Target, large ribosomal subunit protein uL23 from Puniceicoccales: MAHAANILIEPLLTEKATEAQSNLNQYTFKVMPHANATAIKQAIEEQFEVKVEAVQTVNVKPKFKMNRMRRGVIARRTPYKKAIVRLKEGQTIELV

Starting binder, a nanobody: EVQLVESGGGLVQAGGSLRLSCVASGILSDNDWLAWYRQPPGNERDWVATIVRRYATYADSVKGRFTVSRDNAKNTLYLQMNSLEPEDTATYYCWDARRRIWGQGTLVTVSS

Here is the predicted structure of the unmutated complex.
Amino acid sequence: MAHAANILIEPLLTEKATEAQSNLNQYTFKVMPHANATAIKQAIEEQFEVKVEAVQTVNVKPKFKMNRMRRGVIARRTPYKKAIVRLKEGQTIELV
Amino acid sequence: EVQLVESGGGLVQAGGSLRLSCVASGILSDNDWLAWYRQPPGNERDWVATIVRRYATYADSVKGRFTVSRDNAKNTLYLQMNSLEPEDTATYYCWDARRRIWGQGTLVTVSS
Repeated sequence: MAHAANILIEPLLTEKATEAQSNLNQYTFKVMPHANATAIKQAIEEQFEVKVEAVQTVNVKPKFKMNRMRRGVIARRTPYKKAIVRLKEGQTIELV
Repeated sequence: EVQLVESGGGLVQAGGSLRLSCVASGILSDNDWLAWYRQPPGNERDWVATIVRRYATYADSVKGRFTVSRDNAKNTLYLQMNSLEPEDTATYYCWDARRRIWGQGTLVTVSS
């Protein structure tokens, strides 16, 4: 099921992402790593009742640093995918 | 570690109302994607409702009868269930997408 709760993790609200909202009508989300563009589009359209024009994805590998004096994993790794979603002209999502 | 604890379930007659609560042991953010699911006896867990900020969406079977809301000051997610039907009988779970955690569930039984 391409349901939003199974696809979308959280919006990303960095300064760069916020500028993309204002300038390009683009919204950035952290999504499950196995989500494809079609599923992301569907999830966004259903959750926010908007029409998505384009979706771009970036697979983000977790950064991992190992202290040679302290063996083992200091932080758990959770791979995720970043989705950049452009809405049809005249549509917006209020995330700020 | 954040934990989710549901409450408010019970036995109710058809046409009645219940309000479920899901209390988080950690701080909830407006941008957390929170959801309610339910698992009817002997069936798979089904999605009920999702909320992020003020945007709420519902399964077709519960639209107009159920309302999801949140109170971040209390770290609580709510599900107001009205016009309950026997088919709404299930164990209800809350879900936090960012943390990928479920609550333990609260049983709702709707009698005829």

The site on the target spanned residues H3 to L13, strand residues including F29, the nearby M32, a helical patch from E46 to F48, and the tail from I93 to V96. It offered hydrophobic side chains, exposed backbone and acidic groups. Numbering is sequential along each chain, not an antibody scheme.

All structures and changes in binding here were predicted, not measured. Each design was built on, and compared with, the best so far, called the incumbent.

## Design 1

The binder received W33F in CDR1 and R98S in CDR3. The predicted verdict was a large gain, and both were carried forward.

F33 kept the tryptophan's contacts with target A4, L8 to P11, F29 and F48, giving up only Q47. Position 98 traded a salt bridge with target E10 for a hydrogen bond to the I9 backbone. Smaller side chains may have fitted better, but neither substitution was tested alone.

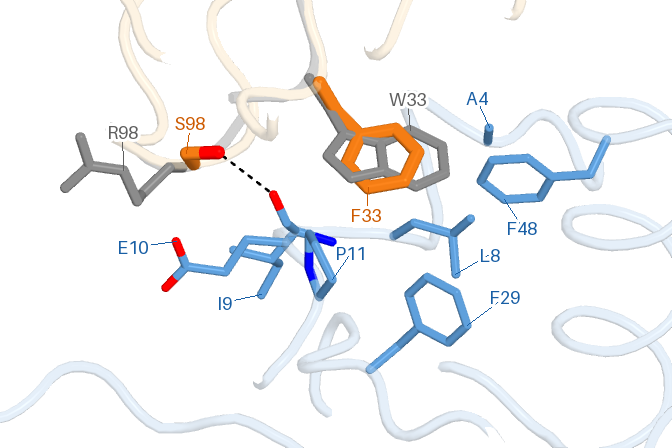
W33F and R98S by target A4, L8 to P11, F29 and F48, with old side chains gray, new ones orange and target residues blue. Throughout, dashed lines are the polar contacts of just the one model drawn; some don't hold up in repeat predictions, and the text doesn't count them.

## Design 2

The binder with T57S and Y58R, both in CDR2, was predicted to fall far short of the incumbent.

T57 had rested against target Q47, while Y58 had no lasting contact. The variant could not be placed reliably, so its contacts offered no explanation.

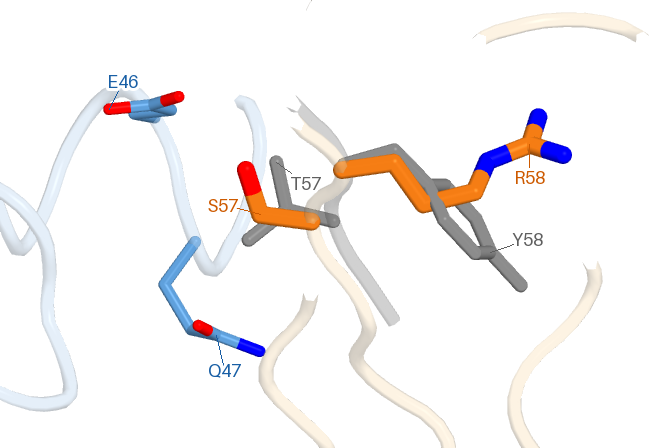
T57S and Y58R overlaid on the earlier pose, by target E46 and Q47.

## Design 3

T50D, in CDR2, was a large loss for predicted binding.

T50 had lain against target Q47, and the aspartate variant found no dependable pose. A carboxylate is costly to strip of water, and this spot may have offered too little in return.

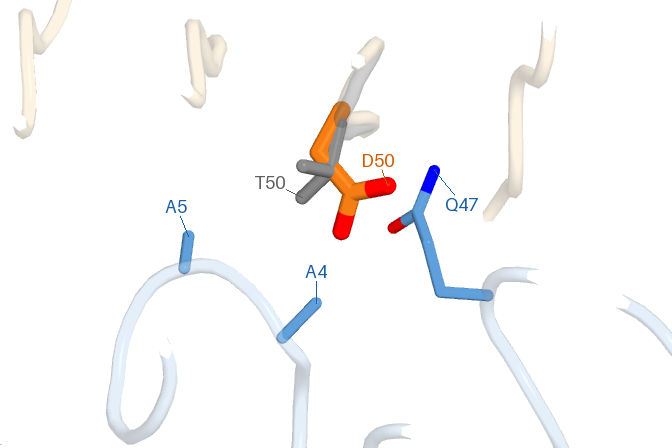
T50D overlaid on the earlier pose, by target A4, A5 and Q47.

## Design 4

Given D32S in CDR1 and T57S in CDR2, predicted binding dropped.

Position 32 made no stable contact in either form. The binder docked differently, with S57 leaving target Q47 to hydrogen-bond to the backbone of N6, I7 and L8. New bonds in another pose need not add up to a better interface.

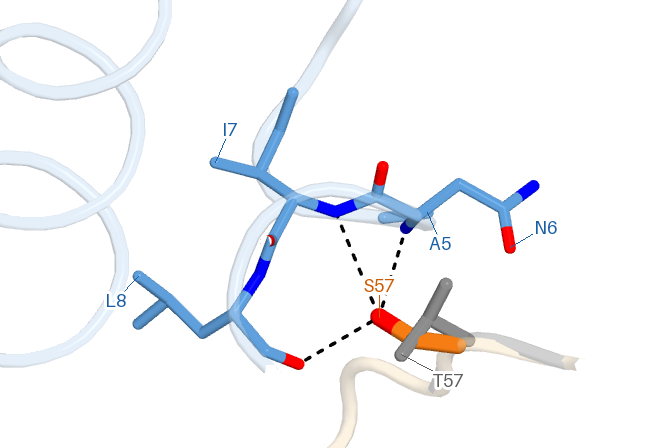
T57S by target A5 to L8, with the old binder overlaid on the new pose.

## Design 5

Next came F33R in CDR1 and R53H in CDR2. The computed verdict was a large loss.

F33 had occupied a mostly hydrophobic patch, and R53 had touched target L95 and bonded to the E94 backbone. No trustworthy pose emerged. A charge in that patch plausibly hurt, though the shorter histidine might also have failed to reach the tail.

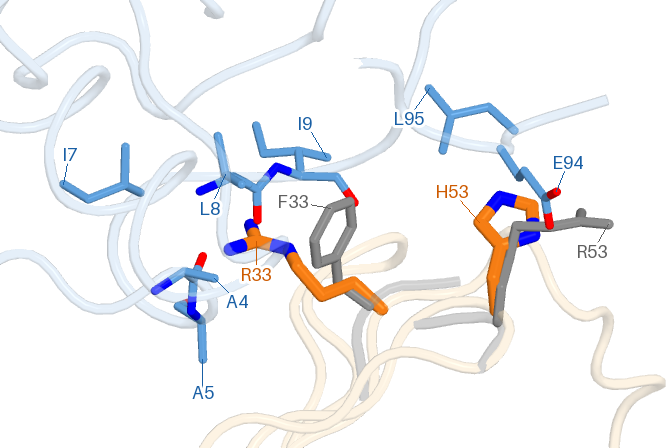
F33R and R53H overlaid on the earlier pose, by target A4, A5, I7 to I9, E94 and L95.

## Design 6

The binder with N31G in CDR1 and Y55P in CDR2 badly underperformed the incumbent in the prediction.

N31 had touched target P11. Y55 had lain against target F48 and I93 and hydrogen-bonded to Q47 and E94. Proline lacks both the aromatic ring and a backbone NH, making it a likely suspect, but the pose was uncertain and glycine could have contributed.

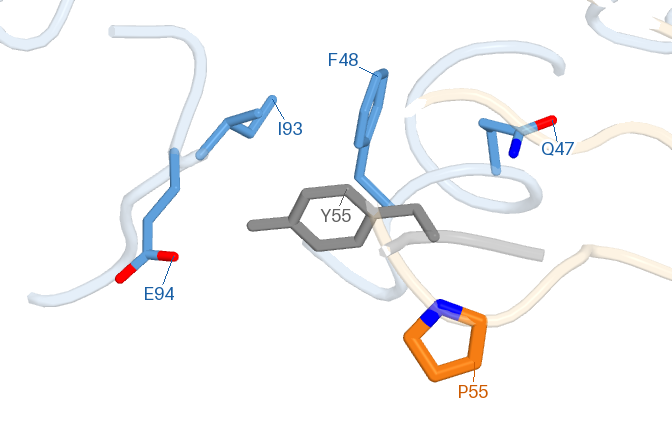
Y55P overlaid on the earlier pose, by target Q47, F48, I93 and E94.

## Design 7

D32S in CDR1 with A97S in CDR3 was a gain for predicted binding, and this design became the incumbent.

A97 had only grazed target A5, L8 and I9, whereas S97 hydrogen-bonded to the L8 and I9 backbone. Serine adds a hydroxyl with little bulk, which suits a close approach to a main chain. S32 merely brushed target I9. Elsewhere, binder R53 reached target V96, while binder F33 left target P11 and framework Y37 left target A5 and N6.

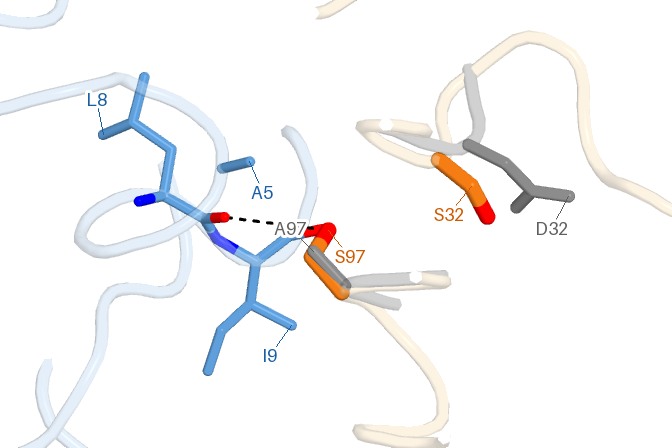
A97S and D32S by target A5, L8 and I9.

## Design 8

With S32N and F33I, both in CDR1, predicted binding dropped sharply.

The variant had no convincing pose. S32 had contributed little contact, but F33 had reached target A4, L8, I9, E10, F29 and F48. A branched isoleucine may have been a poor stand-in for a flat ring, although the asparagine's effect could not be separated.

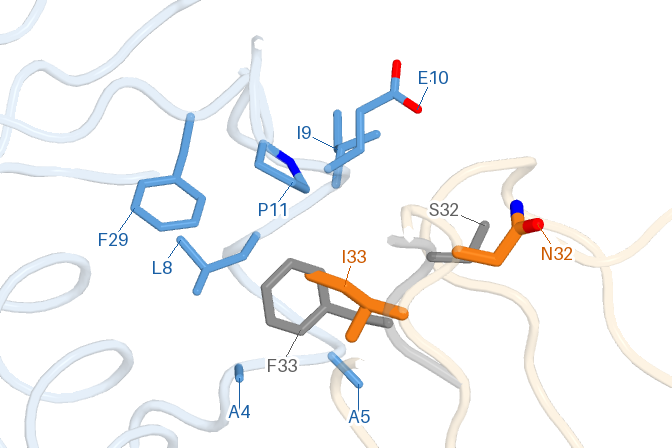
F33I and S32N overlaid on the earlier pose, by target A4, A5, L8 to P11 and F29.

## Design 9

V52L was tried in CDR2. The predicted verdict was neutral, and valine stayed.

Leucine kept target F48 but lost Q47, which binder F33 picked up. Binder Y37 regained target A5 and N6, while binder S97 lost its backbone bonds and R53 lost target V96. These exchanges apparently canceled out.

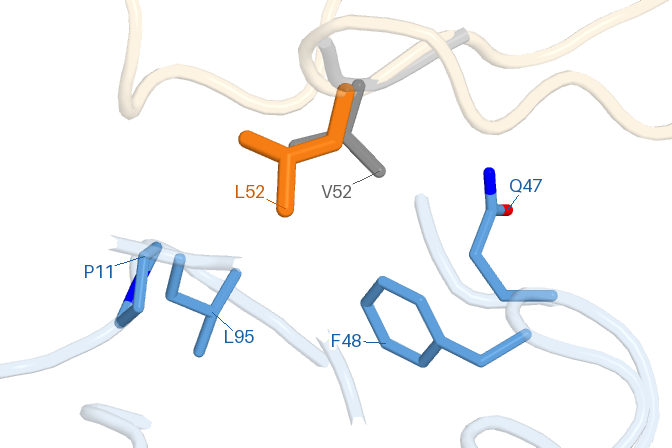
V52L by target P11, Q47, F48 and L95.

## Design 10

The binder carrying V52T in CDR2 and S97D in CDR3 was predicted to trail the incumbent by far.

No reliable pose was found. Threonine brought a hydroxyl where valine had met target Q47 and F48. Aspartate brought a negative charge near target E10 and, unlike serine, cannot normally donate a hydrogen bond. Either could have been responsible.

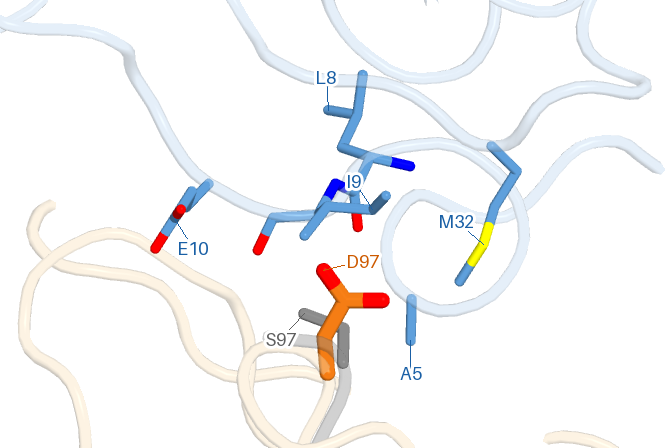
S97D overlaid on the earlier pose, by target A5, L8 to E10 and M32.

## Design 11

T50E, in CDR2, was a large loss for computed binding.

Glutamate kept the threonine's contacts with target A5 and Q47, added H3 and A4, and bonded to the A4 and A5 backbone, while binder Y55 lost target I93. Together with T50D, this suggested that burying an acid here cost more than extra contacts repaid.

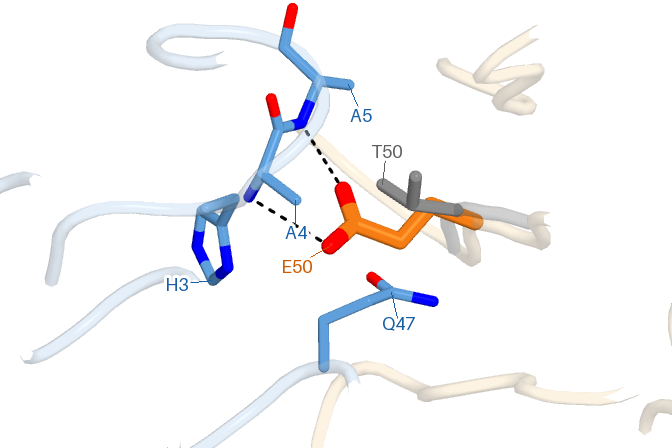
T50E by target H3, A4, A5 and Q47.

## Design 12

Given F33I in CDR1 and S97N in CDR3, modelled binding dropped.

I33 retained target L8, I9 and E10 but missed A4, F29 and F48, consistent with a need for the ring's reach. N97 bonded to the target backbone at A5 and L8 instead of L8 and I9, and binder W95 lost its own bond to A5. Both positions had changed, so the blame remained unassigned.

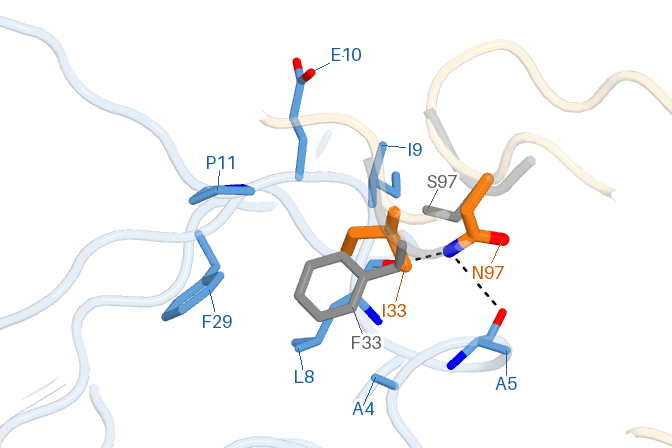
F33I and S97N by target A4, A5, L8 to P11 and F29.

## Design 13

Y55D was made in CDR2. The predicted verdict was a loss.

The binder shifted to another pose, where D55 hydrogen-bonded to target N6 and touched Q47. The tyrosine's contacts with target F48, I93 and E94 were gone. As with proline, the result suggested that a large aromatic residue helped tie the target's helix and tail to the binder.

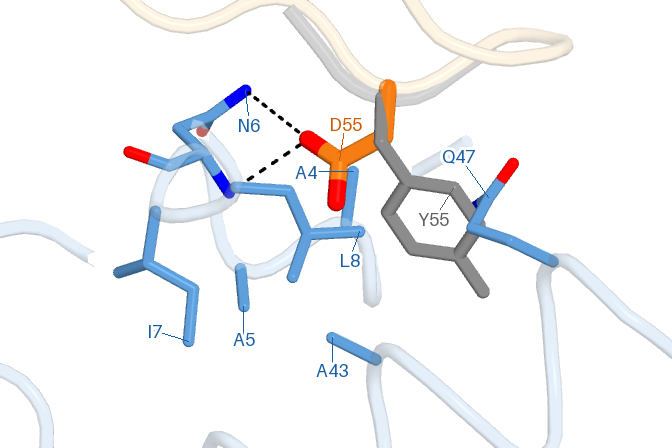
Y55D by target A4 to L8, A43 and Q47, with the old binder overlaid on the new pose.

## Design 14

The binder with F33M in CDR1 and T50V in CDR2 was predicted to underperform the incumbent.

V50 touched target A5 and Q47 as threonine had, but M33 reached only L8 and I9. Binder W95 lost its bond to target A5, while binder Y37 gained target A5 and N6 and binder S98 bonded to target E10. Thinner packing at 33 was the likelier cause, though it was not isolated.

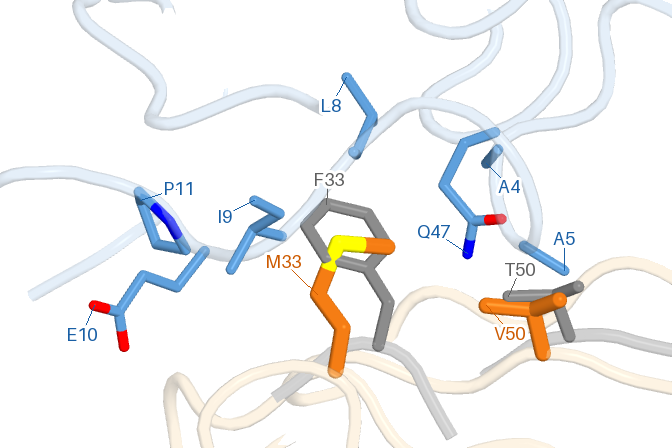
F33M and T50V by target A4, A5, L8 to P11 and Q47.

## Design 15

S97I with S98Y, both in CDR3, was a large loss for predicted binding.

The pose changed. I97 lay on target E10 and P11 without the serine's backbone bonds, and Y98 moved from the edge of target I9 and E10 to V96. The pair was perhaps too bulky for the original approach.

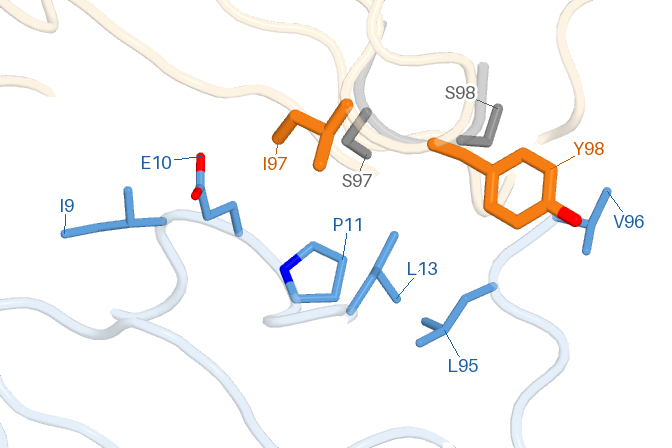
S97I and S98Y by target I9 to P11, L13, L95 and V96, with the old binder overlaid on the new pose.

## Design 16

Given T57S alone, in CDR2, predicted binding rose, and the substitution was kept.

S57 stayed against target Q47 and now hydrogen-bonded to it. Binder T50 gained a backbone bond to the same residue, and framework W47 reached target E46. Losing a methyl may have let this face settle closer.

Context mattered, since T57S had also appeared in designs 2 and 4. This design differed from design 4 only by A97S, which suggested that S97 helped hold the pose in which S57 was useful.

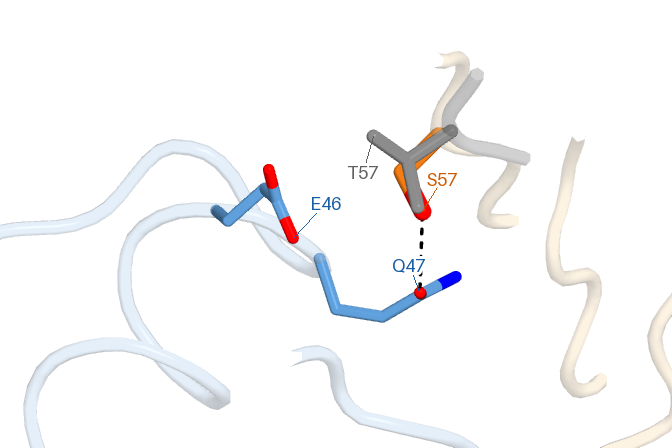
T57S by target E46 and Q47.

## Design 17

S97I and S98R were combined in CDR3. The computed verdict was a large loss.

R98 restored the salt bridge with target E10, and I97 touched target A5, N6, I9 and M32. However, the serines' bonds to the target's L8 and I9 backbone vanished, and binder T50 and W95 no longer packed against target A5. Neither the salt bridge nor a new bond from binder Y37 to target N6 appeared to compensate.

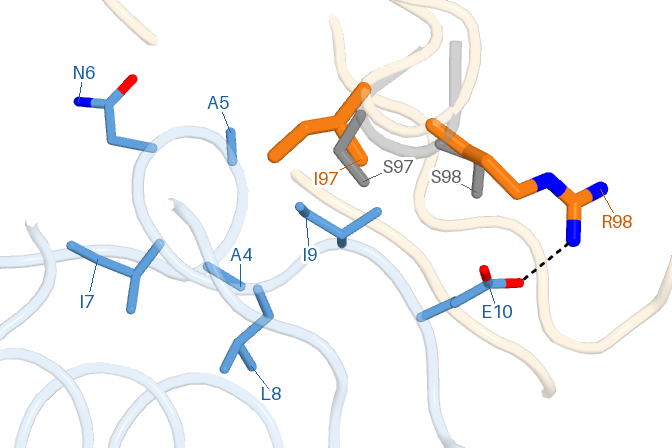
S97I and S98R by target A4 to E10.

## The best design and its interface

Design 16 was best overall, carrying D32S, W33F, T57S, A97S and R98S. Its interface was modelled with confidence, and its predicted binding far exceeded that of the start.

Final binder: EVQLVESGGGLVQAGGSLRLSCVASGILSDNSFLAWYRQPPGNERDWVATIVRRYASYADSVKGRFTVSRDNAKNTLYLQMNSLEPEDTATYYCWDSSRRIWGQGTLVTVSS

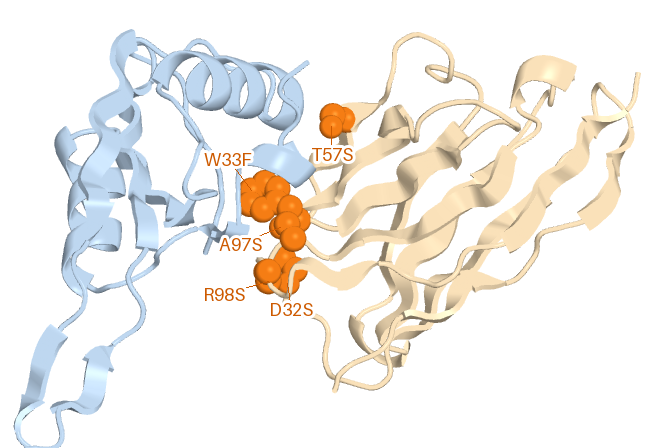
The final complex, with the target pale blue, the binder pale orange and side chains that differ from the start as orange spheres.

The predictions favored aromatic anchors: phenylalanine at binder 33 for the patch around target L8, I9, F29 and F48, and tyrosine at 55 between target F48 and the tail. They favored small hydroxyl residues near polar groups, with binder S97 and S98 at the target's L8 and I9 backbone and binder T50 and S57 at target Q47. Binder 52 accepted valine or leucine against target F48. Binder R53 and R54 engaged the target's tail and W95 met target A5, though their individual worth was not established.

The predictions argued against acids at binder 50 and 55. Designs with a nonaromatic residue at 33, or anything larger than serine at 97, also fared worse, although these always carried a second substitution. Overall, close fit and backbone hydrogen bonds appeared to count for more than added bulk or a salt bridge to target E10.